Q: The target is a bacterial HTH cro/C1-type domain-containing protein, and a minibinder is being redesigned against it.
Target sequence: MLDESKKVSAKERGKRLRLIRKMSSLTLDELSSKYNLGISTIKYWECAKSQGLSSKGAKKIVTAMQNEGIQCSYMWLMYGVGLPPQFIDVRFHKGFQNEDCIEQDAYDEEKSIEHEVKFFCEKIIDAVTLTVFDDGMEPFYSAGDGVGGKRLYGSDLTKTVGKNCIIETAERQLLCRRIAQGNGIDNFNLYCINPNTLANPPHLYDVKLLSAAPISRVWKRMV
Starting binder sequence: MSLKGVRIIIIYDDDDDLFVIFYFRDGGRYQLAYAIISGDDIDVDIFSEEFRDFIEDFLRRLR

The predicted pose of the binder on its target:
Amino acid sequence: MLDESKKVSAKERGKRLRLIRKMSSLTLDELSSKYNLGISTIKYWECAKSQGLSSKGAKKIVTAMQNEGIQCSYMWLMYGVGLPPQFIDVRFHKGFQNEDCIEQDAYDEEKSIEHEVKFFCEKIIDAVTLTVFDDGMEPFYSAGDGVGGKRLYGSDLTKTVGKNCIIETAERQLLCRRIAQGNGIDNFNLYCINPNTLANPPHLYDVKLLSAAPISRVWKRMV
Amino acid sequence: MSLKGVRIIIIYDDDDDLFVIFYFRDGGRYQLAYAIISGDDIDVDIFSEEFRDFIEDFLRRLR
Repeated sequence: MLDESKKVSAKERGKRLRLIRKMSSLTLDELSSKYNLGISTIKYWECAKSQGLSSKGAKKIVTAMQNEGIQCSYMWLMYGVGLPPQFIDVRFHKGFQNEDCIEQDAYDEEKSIEHEVKFFCEKIIDAVTLTVFDDGMEPFYSAGDGVGGKRLYGSDLTKTVGKNCIIETAERQLLCRRIAQGNGIDNFNLYCINPNTLANPPHLYDVKLLSAAPISRVWKRMV
Repeated sequence: MSLKGVRIIIIYDDDDDLFVIFYFRDGGRYQLAYAIISGDDIDVDIFSEEFRDFIEDFLRRLR
């Protein structure tokens, strides 16, 4: 019989589950439907209801995450022992590979970022990404950062008010700005959150939008 | 204390949680740390103390 006292807490197992699900870009609905898990069960596991993520559930989750391209071990998930989860691009390399040094040796950090961005774009319907060009959104996003989100259109654009977004204007210009309600239902104000921005102009008023995507991913590189 | 090859992925949760994933390059291997930020609480899972100061400094500036 396994010693339950050596497992990380139910709360910690739930946080670890949520993390690897987020890494895989699966929603609760998607994880539930793709792997035949009850959506309420996954919610209970992540929120540590009752006993939290079970040993049997964890084995199913590890298999699911590996199939999604997340290298994750049962021992890390349940006991906090061993290597942390890692992104692996098994889905883009085709076929099954022996565990060897070749994949580790060939992995380039720039290609890893490109794979993660590509994965995001393939997983999220109507995804858009942008490399931030200016300082208008500092300190949240700096020039060179990648941002990503899911486009909203038409009447759903009201849901973008107050959020930092990737914005496509009627002139098909892509910007990263915060959105405010403009004058009338179809007009929006776009502004920089950095009061010292060098962006010119720092504000646009009563702009019509083709789409706006609330930012849900940020990719930063630091040296 | 010089770090090279750090990638950071920020994931926004619907419940205002932030999931911040730190991906450190150490030779030919990658190491991962993560933080979950819920309101004022910060939970960090770190494999090596050599990255703790960097992670805590970044998270402080993020807030």
The structures here are modelled and the outcomes computed from them, so every effect on binding is a prediction, not a measurement. The first design puts isoleucine in place of Tyr12, on the binder's strand 1. How does it fare?

A: This mutation is predicted to boost binding, and it is carried forward. Tyr12 touches the target's Ile215, Ser216 and Val218, and its backbone hydrogen-bonds with that of Ser216. Ile12 keeps the backbone bond and the contacts with Ile215 and Ser216, but gives up Val218. Nearby, binder Ile8 gains contact with target Lys220, while Val6 loses its backbone bond with Met222. The contacts alone don't explain the gain.

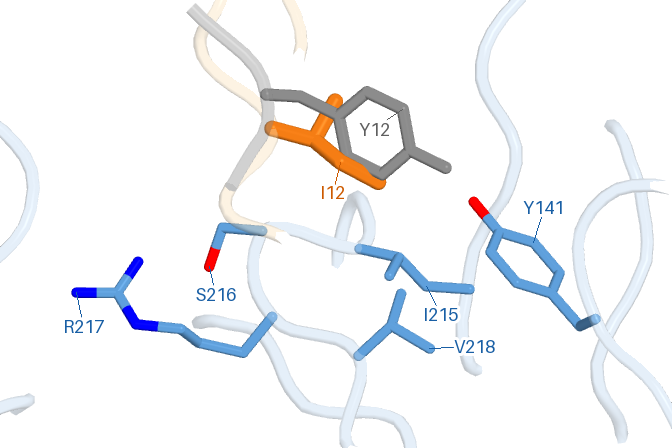
Isoleucine in place of binder Tyr12 (old side chain gray, new one orange), with target residues Tyr141, Ile215, Ser216, Arg217 and Val218 in blue. Here and below, any dashes link polar atoms that lie close in one sampled model; some don't hold up in repeat predictions, and the text doesn't count them.

Q: The next design keeps Ile12 as its starting point and changes it to proline, with phenylalanine in place of Ile36 on strand 3. What happens?

A: It comes out behind in the prediction, so the parent sequence stays. Pro12 still touches target Ser216 but loses Ile215 and the backbone hydrogen bond. Proline has no backbone N–H to offer, which probably hurts in a strand that pairs with the target. Position 36 changes little: isoleucine brushes target Lys15 and Arg18, phenylalanine only Arg18. Elsewhere, binder Asp17 loses its salt bridge with Arg18. The two mutations are not tested apart.

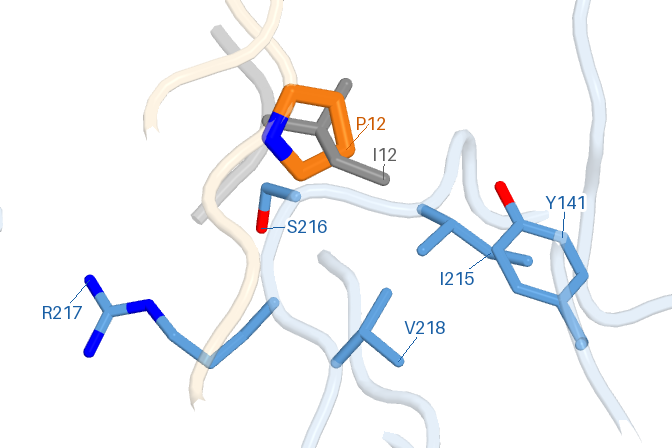
Proline in place of binder Ile12, with target residues Tyr141, Ile215, Ser216, Arg217 and Val218.

Q: What about histidine in place of Lys4, in the loop before strand 1, together with tryptophan in place of Ile8 on that strand?

A: The predicted effect is negative, and neither mutation is kept. Lys4 has no steady contact with the target, and His4 only grazes Val223. Trp8 retains what Ile8 has at target Lys220, both the side-chain contact and the backbone hydrogen bond. Yet the binder shifts in the model, and the Tyr23 side chain loses its hydrogen bond to the backbone of Pro85. The bulk of tryptophan may be behind the shift, though the pair can't be separated.

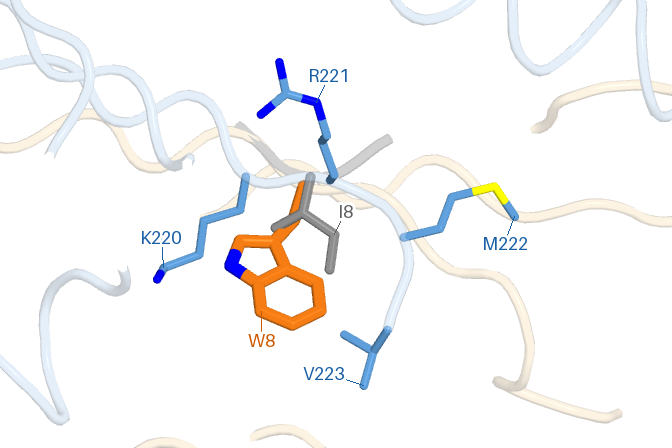
Tryptophan in place of binder Ile8, with target residues Lys220, Arg221, Met222 and Val223.

Q: Now three mutations together: asparagine in place of Ile9 and threonine in place of Ile11, both on strand 1, and proline in place of Phe54 on helix 1.

A: This combination is predicted to be severely damaging, and the parent sequence stands. There, Ile9 rests against target Phe87 and Trp219, Ile11 against Lys22, Met23 and Arg217, and Phe54 against Met222. For the variant, the model finds no reliable way of docking, so there are no new contacts to compare. All three replacements give up hydrophobic surface, a likely part of the problem, but the blame can't be divided among them.

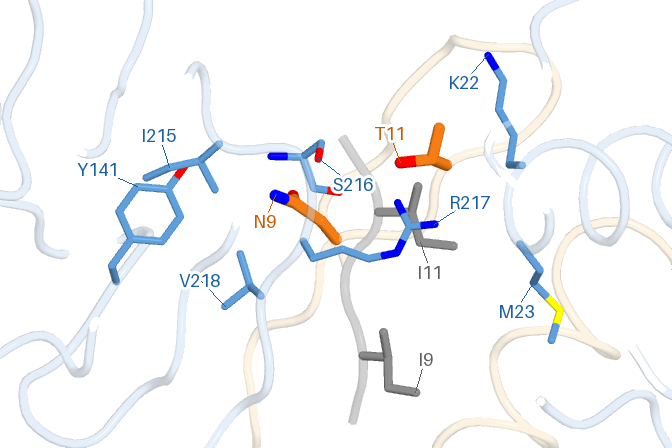
Asparagine in place of binder Ile9 and threonine in place of Ile11, laid onto the earlier design's pose, with target residues Lys22, Met23, Tyr141, Ile215, Ser216, Arg217 and Val218.

Q: The following design has asparagine in place of Gly5, in the loop leading into strand 1, and aspartate in place of Phe19 on strand 2. Where does it land?

A: Far behind the parent sequence, which is retained. Gly5 makes a hydrogen bond through its backbone to target Glu109, and Phe19 lies against Arg18 and Lys22. The variant has no trustworthy bound arrangement, so the fate of these contacts is unknown. A side chain at position 5 may disturb the glycine's bond, but this design alone doesn't show which mutation does the harm.

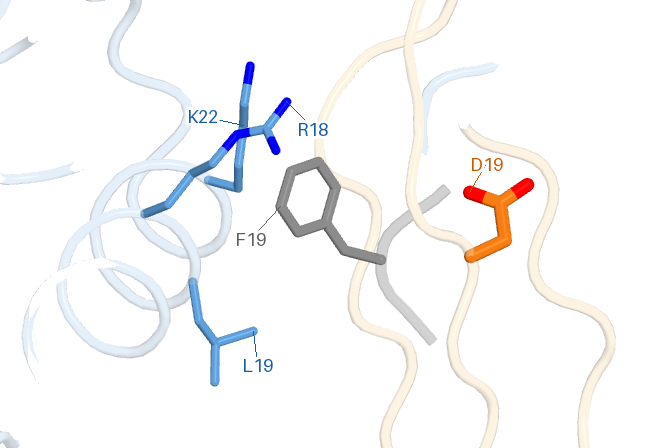
Aspartate in place of binder Phe19, laid onto the earlier design's pose, with target residues Arg18, Leu19 and Lys22.

Q: Next come tryptophan in place of Ile8, threonine in place of Ile11, and histidine in place of Asp45 on strand 4.

A: The modelled interface deteriorates badly, and nothing is carried forward. In the parent sequence, Ile8 pairs with target Lys220 and Ile11 covers Lys22, Met23 and Arg217, while Asp45 sits near the like-charged Glu12. No dependable binding pose emerges for the variant. Threonine is smaller and more polar than isoleucine, so a weaker hold at position 11 is a plausible contributor, not a proven one.

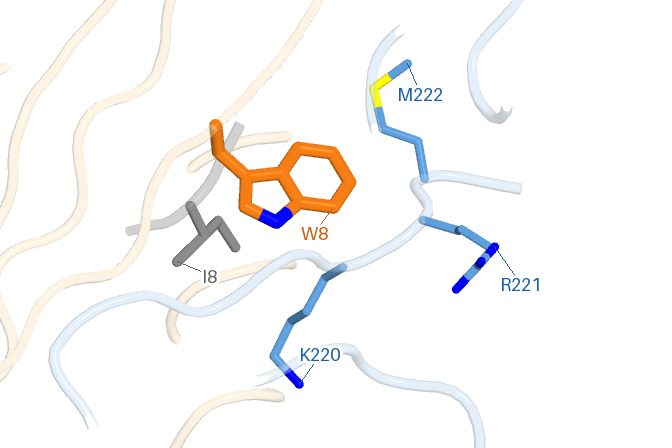
Tryptophan in place of binder Ile8, with target residues Lys220, Arg221 and Met222.

Q: How about leucine in place of Ile12, asparagine in place of Asp43 on strand 4, and asparagine in place of Phe58 on helix 1?

A: It is predicted to diminish binding by a wide margin, so the parent sequence remains. Ile12 has its contacts at target Ile215 and Ser216, Asp43 forms a salt bridge with Lys15, and Phe58 touches Lys220. The variant's placement is too uncertain to read. Asparagine carries no charge, so it can't replace the salt bridge to Lys15; that may matter, but the three mutations are not separated.

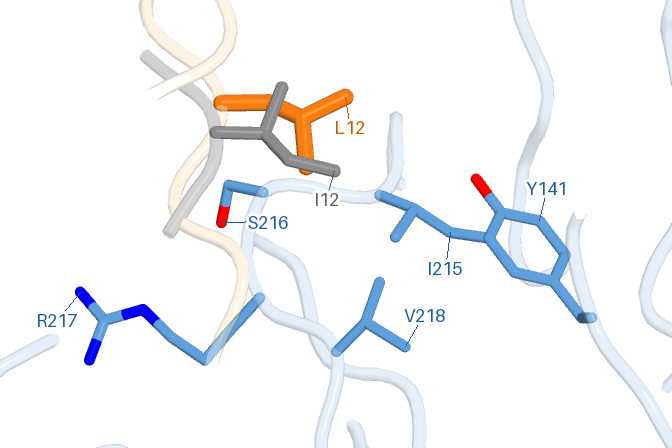
Leucine in place of binder Ile12, with target residues Tyr141, Ile215, Ser216, Arg217 and Val218.

Q: Consider a single mutation: tyrosine in place of Ile10, in the middle of strand 1.

A: It is predicted to be tolerated, with binding about level, and the parent sequence is kept. Tyr10 preserves the backbone hydrogen bond with target Val218 and the contacts with Val218 and Lys220, and it adds Phe140. Binder Leu62 also reaches Phe140. Against that, Ile9 loses Trp219 and Phe58 loses Lys220, so gains and losses may roughly cancel.

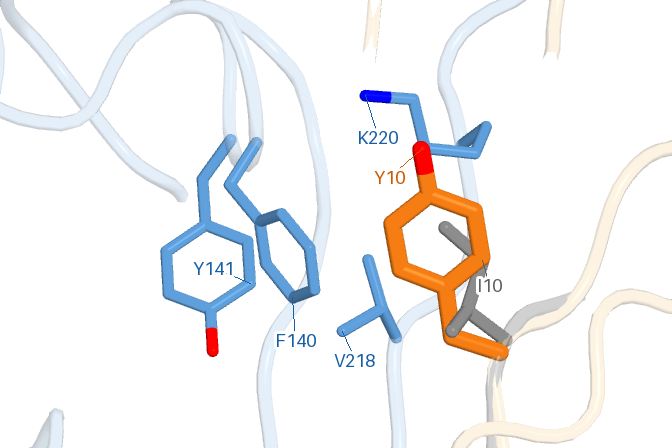
Tyrosine in place of binder Ile10, with target residues Phe140, Tyr141, Val218 and Lys220.

Q: And threonine in place of Ile11 with lysine in place of Tyr34, on strand 3?

A: The prediction turns sharply negative, and both mutations are dropped. Ile11 contacts target Lys22, Met23 and Arg217; Tyr34 hydrogen-bonds to Glu12 and lies against Leu19. The model offers no firm pose for the variant. Threonine's smaller hydrophobic surface may again be part of the cause, but lysine at 34 can't be ruled out.

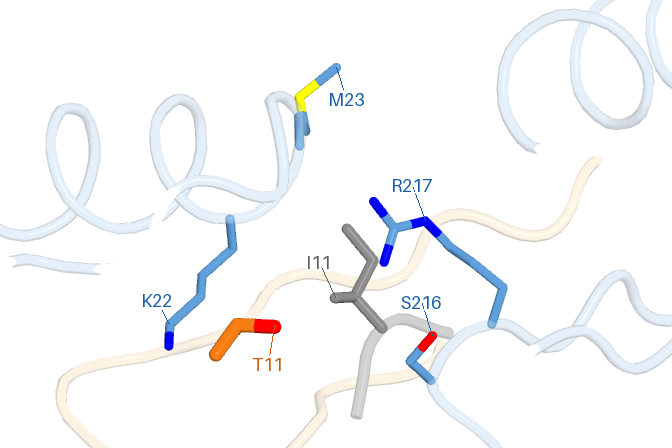
Threonine in place of binder Ile11, laid onto the earlier design's pose, with target residues Lys22, Met23, Ser216 and Arg217.

Q: What does phenylalanine do in place of Ile10?

A: Almost nothing, by the prediction, and the parent sequence stays. Phe10 keeps the backbone bond with target Val218 and the contacts with Val218 and Lys220. Binder Leu62 gains Phe140 as Ile9 gives up Trp219. This position apparently has room for an aromatic ring, without a predicted benefit from one.

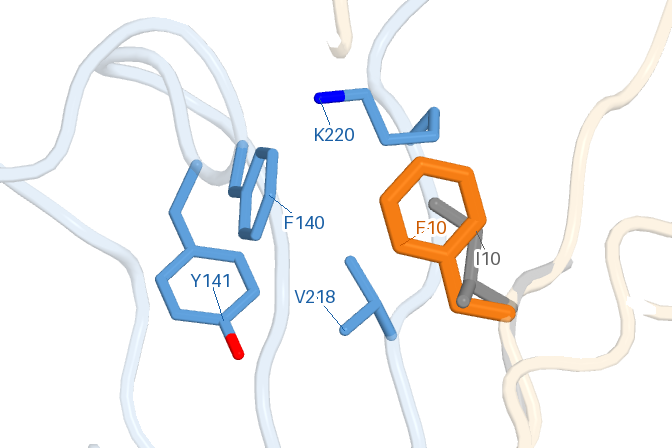
Phenylalanine in place of binder Ile10, with target residues Phe140, Tyr141, Val218 and Lys220.

Q: Then tyrosine in place of Ile10 is paired with alanine in place of Ile11.

A: The pair is predicted to be highly damaging, and the parent sequence holds. No reliable pose is available to show what becomes of Ile11's contacts with target Lys22, Met23 and Arg217. Tyrosine at 10 is tolerated by itself, so suspicion falls on alanine, which is much smaller than isoleucine. An unfavorable interplay between the two remains possible.

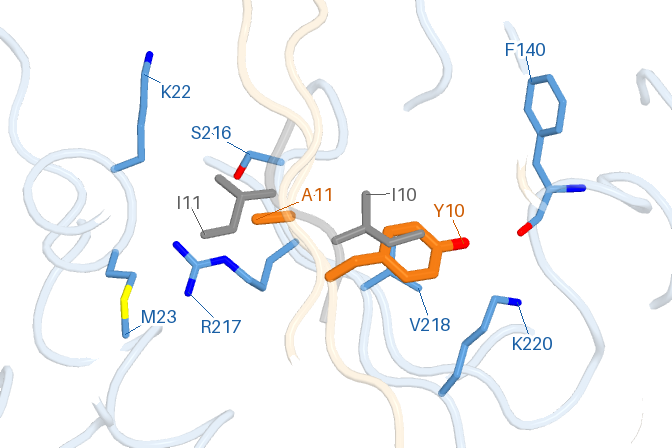
Tyrosine in place of binder Ile10 and alanine in place of Ile11, with target residues Lys22, Met23, Phe140, Ser216, Arg217, Val218 and Lys220.

Q: The next design takes isoleucine in place of Leu3, glutamine in place of Lys4, and leucine in place of Asp13, at the end of strand 1.

A: It falls behind the parent sequence, which is unchanged. Positions 3 and 4 have no steady target contact before or after. Asp13, however, has a salt bridge with target Lys22, which uncharged leucine can't form; Leu13 instead contacts Ser216 and bonds with its backbone. The binder also shifts: Arg7 gains a salt bridge with Glu109, but Ile8 loses its bond and contact with Lys220. Losing the charge at 13 is a likely factor, not an isolated one.

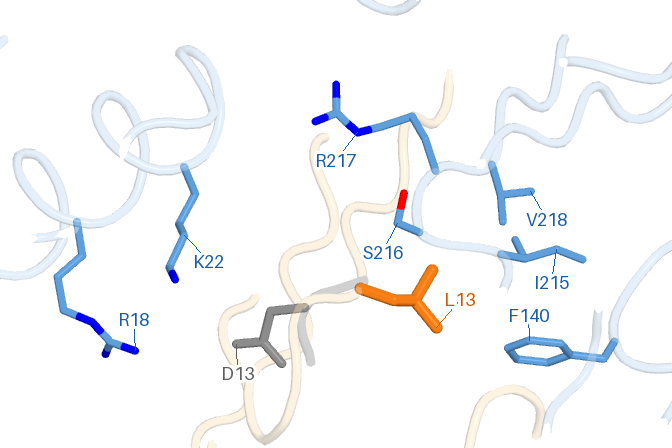
Leucine in place of binder Asp13, with target residues Arg18, Lys22, Phe140, Ile215, Ser216, Arg217 and Val218.

Q: Now methionine in place of Tyr34, tyrosine in place of Ile36, and glutamate in place of Asp45.

A: This design comes out far ahead, and all three mutations are carried forward. Tyr34 gives up its hydrogen bond to target Glu12 and its contact with Leu19; Met34 lies against Trp76, Pro84 and Pro85 instead. Tyr36 makes a fuller contact with Lys15, and Glu45 forms a salt bridge with Arg16. Binder Arg7 also gains a salt bridge with Glu109. Hydrophobic methionine suits its new neighbors, but the credit belongs to the set.

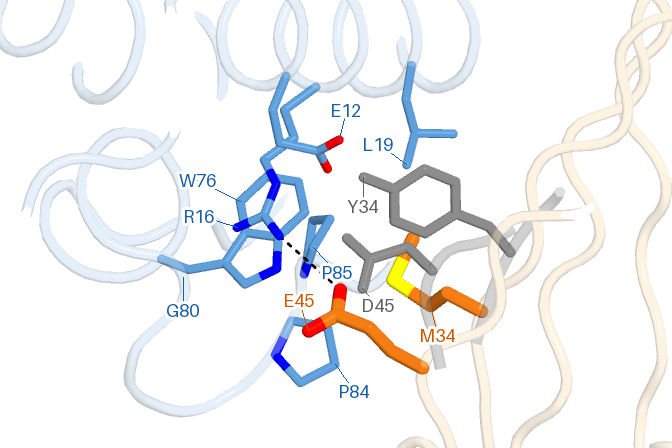
Methionine in place of binder Tyr34 and glutamate in place of Asp45, with target residues Glu12, Arg16, Leu19, Trp76, Gly80, Pro84 and Pro85.

Q: From that new parent sequence, try glutamate in place of Lys4, glutamate in place of Gln31 on strand 3, and tryptophan in place of Phe58.

A: Binding is predicted to drop steeply, so none of these is kept. Lys4 now touches target Tyr107, and Glu4 does not. Gln31 contacts Pro84 and its side chain hydrogen-bonds to the backbone of Pro85; Glu31 has no steady contact. Trp58 still reaches Lys220, as Phe58 does. The lost contacts at 4 and 31 fit the decline, though their shares are unknown.

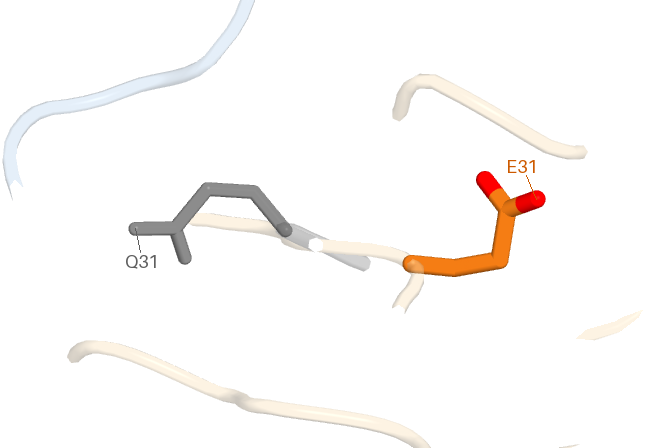
Glutamate in place of binder Gln31, with the old binder laid onto the new pose and no target residue close enough to be drawn.

Q: What follows from aspartate in place of Phe19 and glutamate in place of Arg25, both on strand 2?

A: The modelled interface improves, and both mutations join the parent sequence. Phe19 touches target Arg18 and Leu19; Asp19 keeps Leu19 and adds a salt bridge with Lys22. Arg25 pairs with Asp89 but sits near like-charged Arg91. Glu25 pairs with Arg91, contacts Phe92 and Tyr107, and hydrogen-bonds to Ser112, despite lying near negative Glu116. The better charge match is a reasonable explanation, shared between the two.

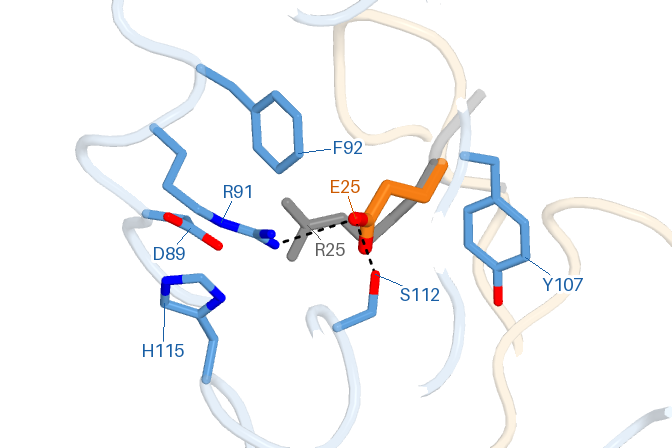
Glutamate in place of binder Arg25, with target residues Asp89, Arg91, Phe92, Tyr107, Ser112 and His115.

Q: And leucine in place of Ile9, alanine in place of Leu32 on strand 3, and valine in place of Ile42 on strand 4?

A: The predicted effect is negative, and the parent sequence stays as it is. Leu9 keeps target Phe87 and Trp219 but loses Glu116. Positions 32 and 42 have no steady contact either way. The binder shifts, and Arg7 loses its salt bridge with Glu109 and its hydrogen bond to the backbone of Lys220. Those losses may explain the result, but no single mutation can be blamed.

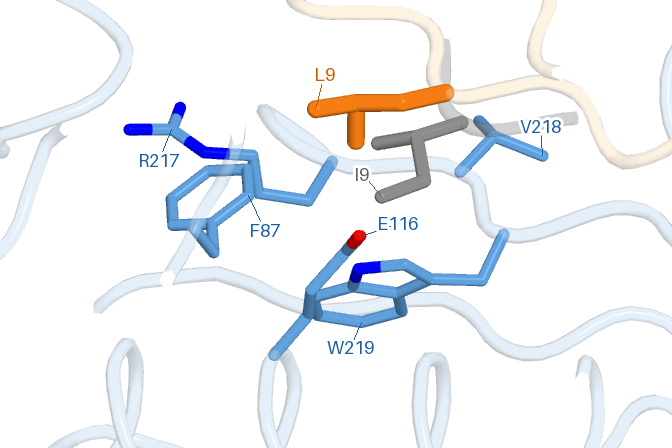
Leucine in place of binder Ile9, with target residues Phe87, Glu116, Arg217, Val218 and Trp219.

Q: Which design finishes as the best?

A: The one carrying Ile12, Asp19, Glu25, Met34, Tyr36 and Glu45, which is predicted to bind far better than the starting sequence.
Best binder sequence: MSLKGVRIIIIIDDDDDLDVIFYFEDGGRYQLAMAYISGDDIDVEIFSEEFRDFIEDFLRRLR

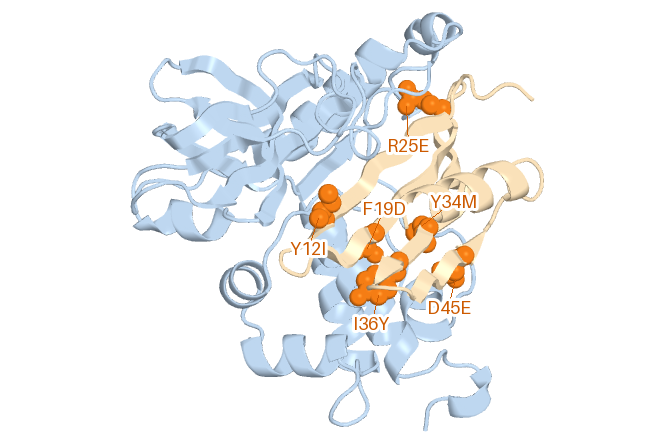
The whole complex, target pale blue and binder pale orange, with the side chains that differ from the start as orange spheres.

Q: What, then, does this target want from a binder?

A: The predictions favor a hydrophobic strand 1 that pairs with the target's 216–220 strand. Ile8, Ile10 and Ile12 supply the backbone bonds. Isoleucine beats tyrosine at 12, while proline and leucine there appear only in losing combinations. Position 10 accepts tyrosine or phenylalanine. Ile11 looks the most sensitive: every design with threonine or alanine there fares far worse, always alongside another mutation. Ile9 is best left alone, and tryptophan at 8 has only losing company.

Around that strand, charge should be matched. Acidic side chains at 13, 19, 43 and 45 face target Lys15, Arg16, Arg18 and Lys22, and Glu25 meets Arg91. Aspartate at 19 appears in one failure and one success, so its partners matter. Arg7 answers Glu109 and Glu116. At 34, methionine suits the Trp76 and proline surface, and Gln31 is worth keeping beside it.

The things to avoid are polar or shrunken replacements on strand 1, proline within it, and the loss of acidic groups facing the basic patch. Where mutations were only tested together, these remain leads rather than rules.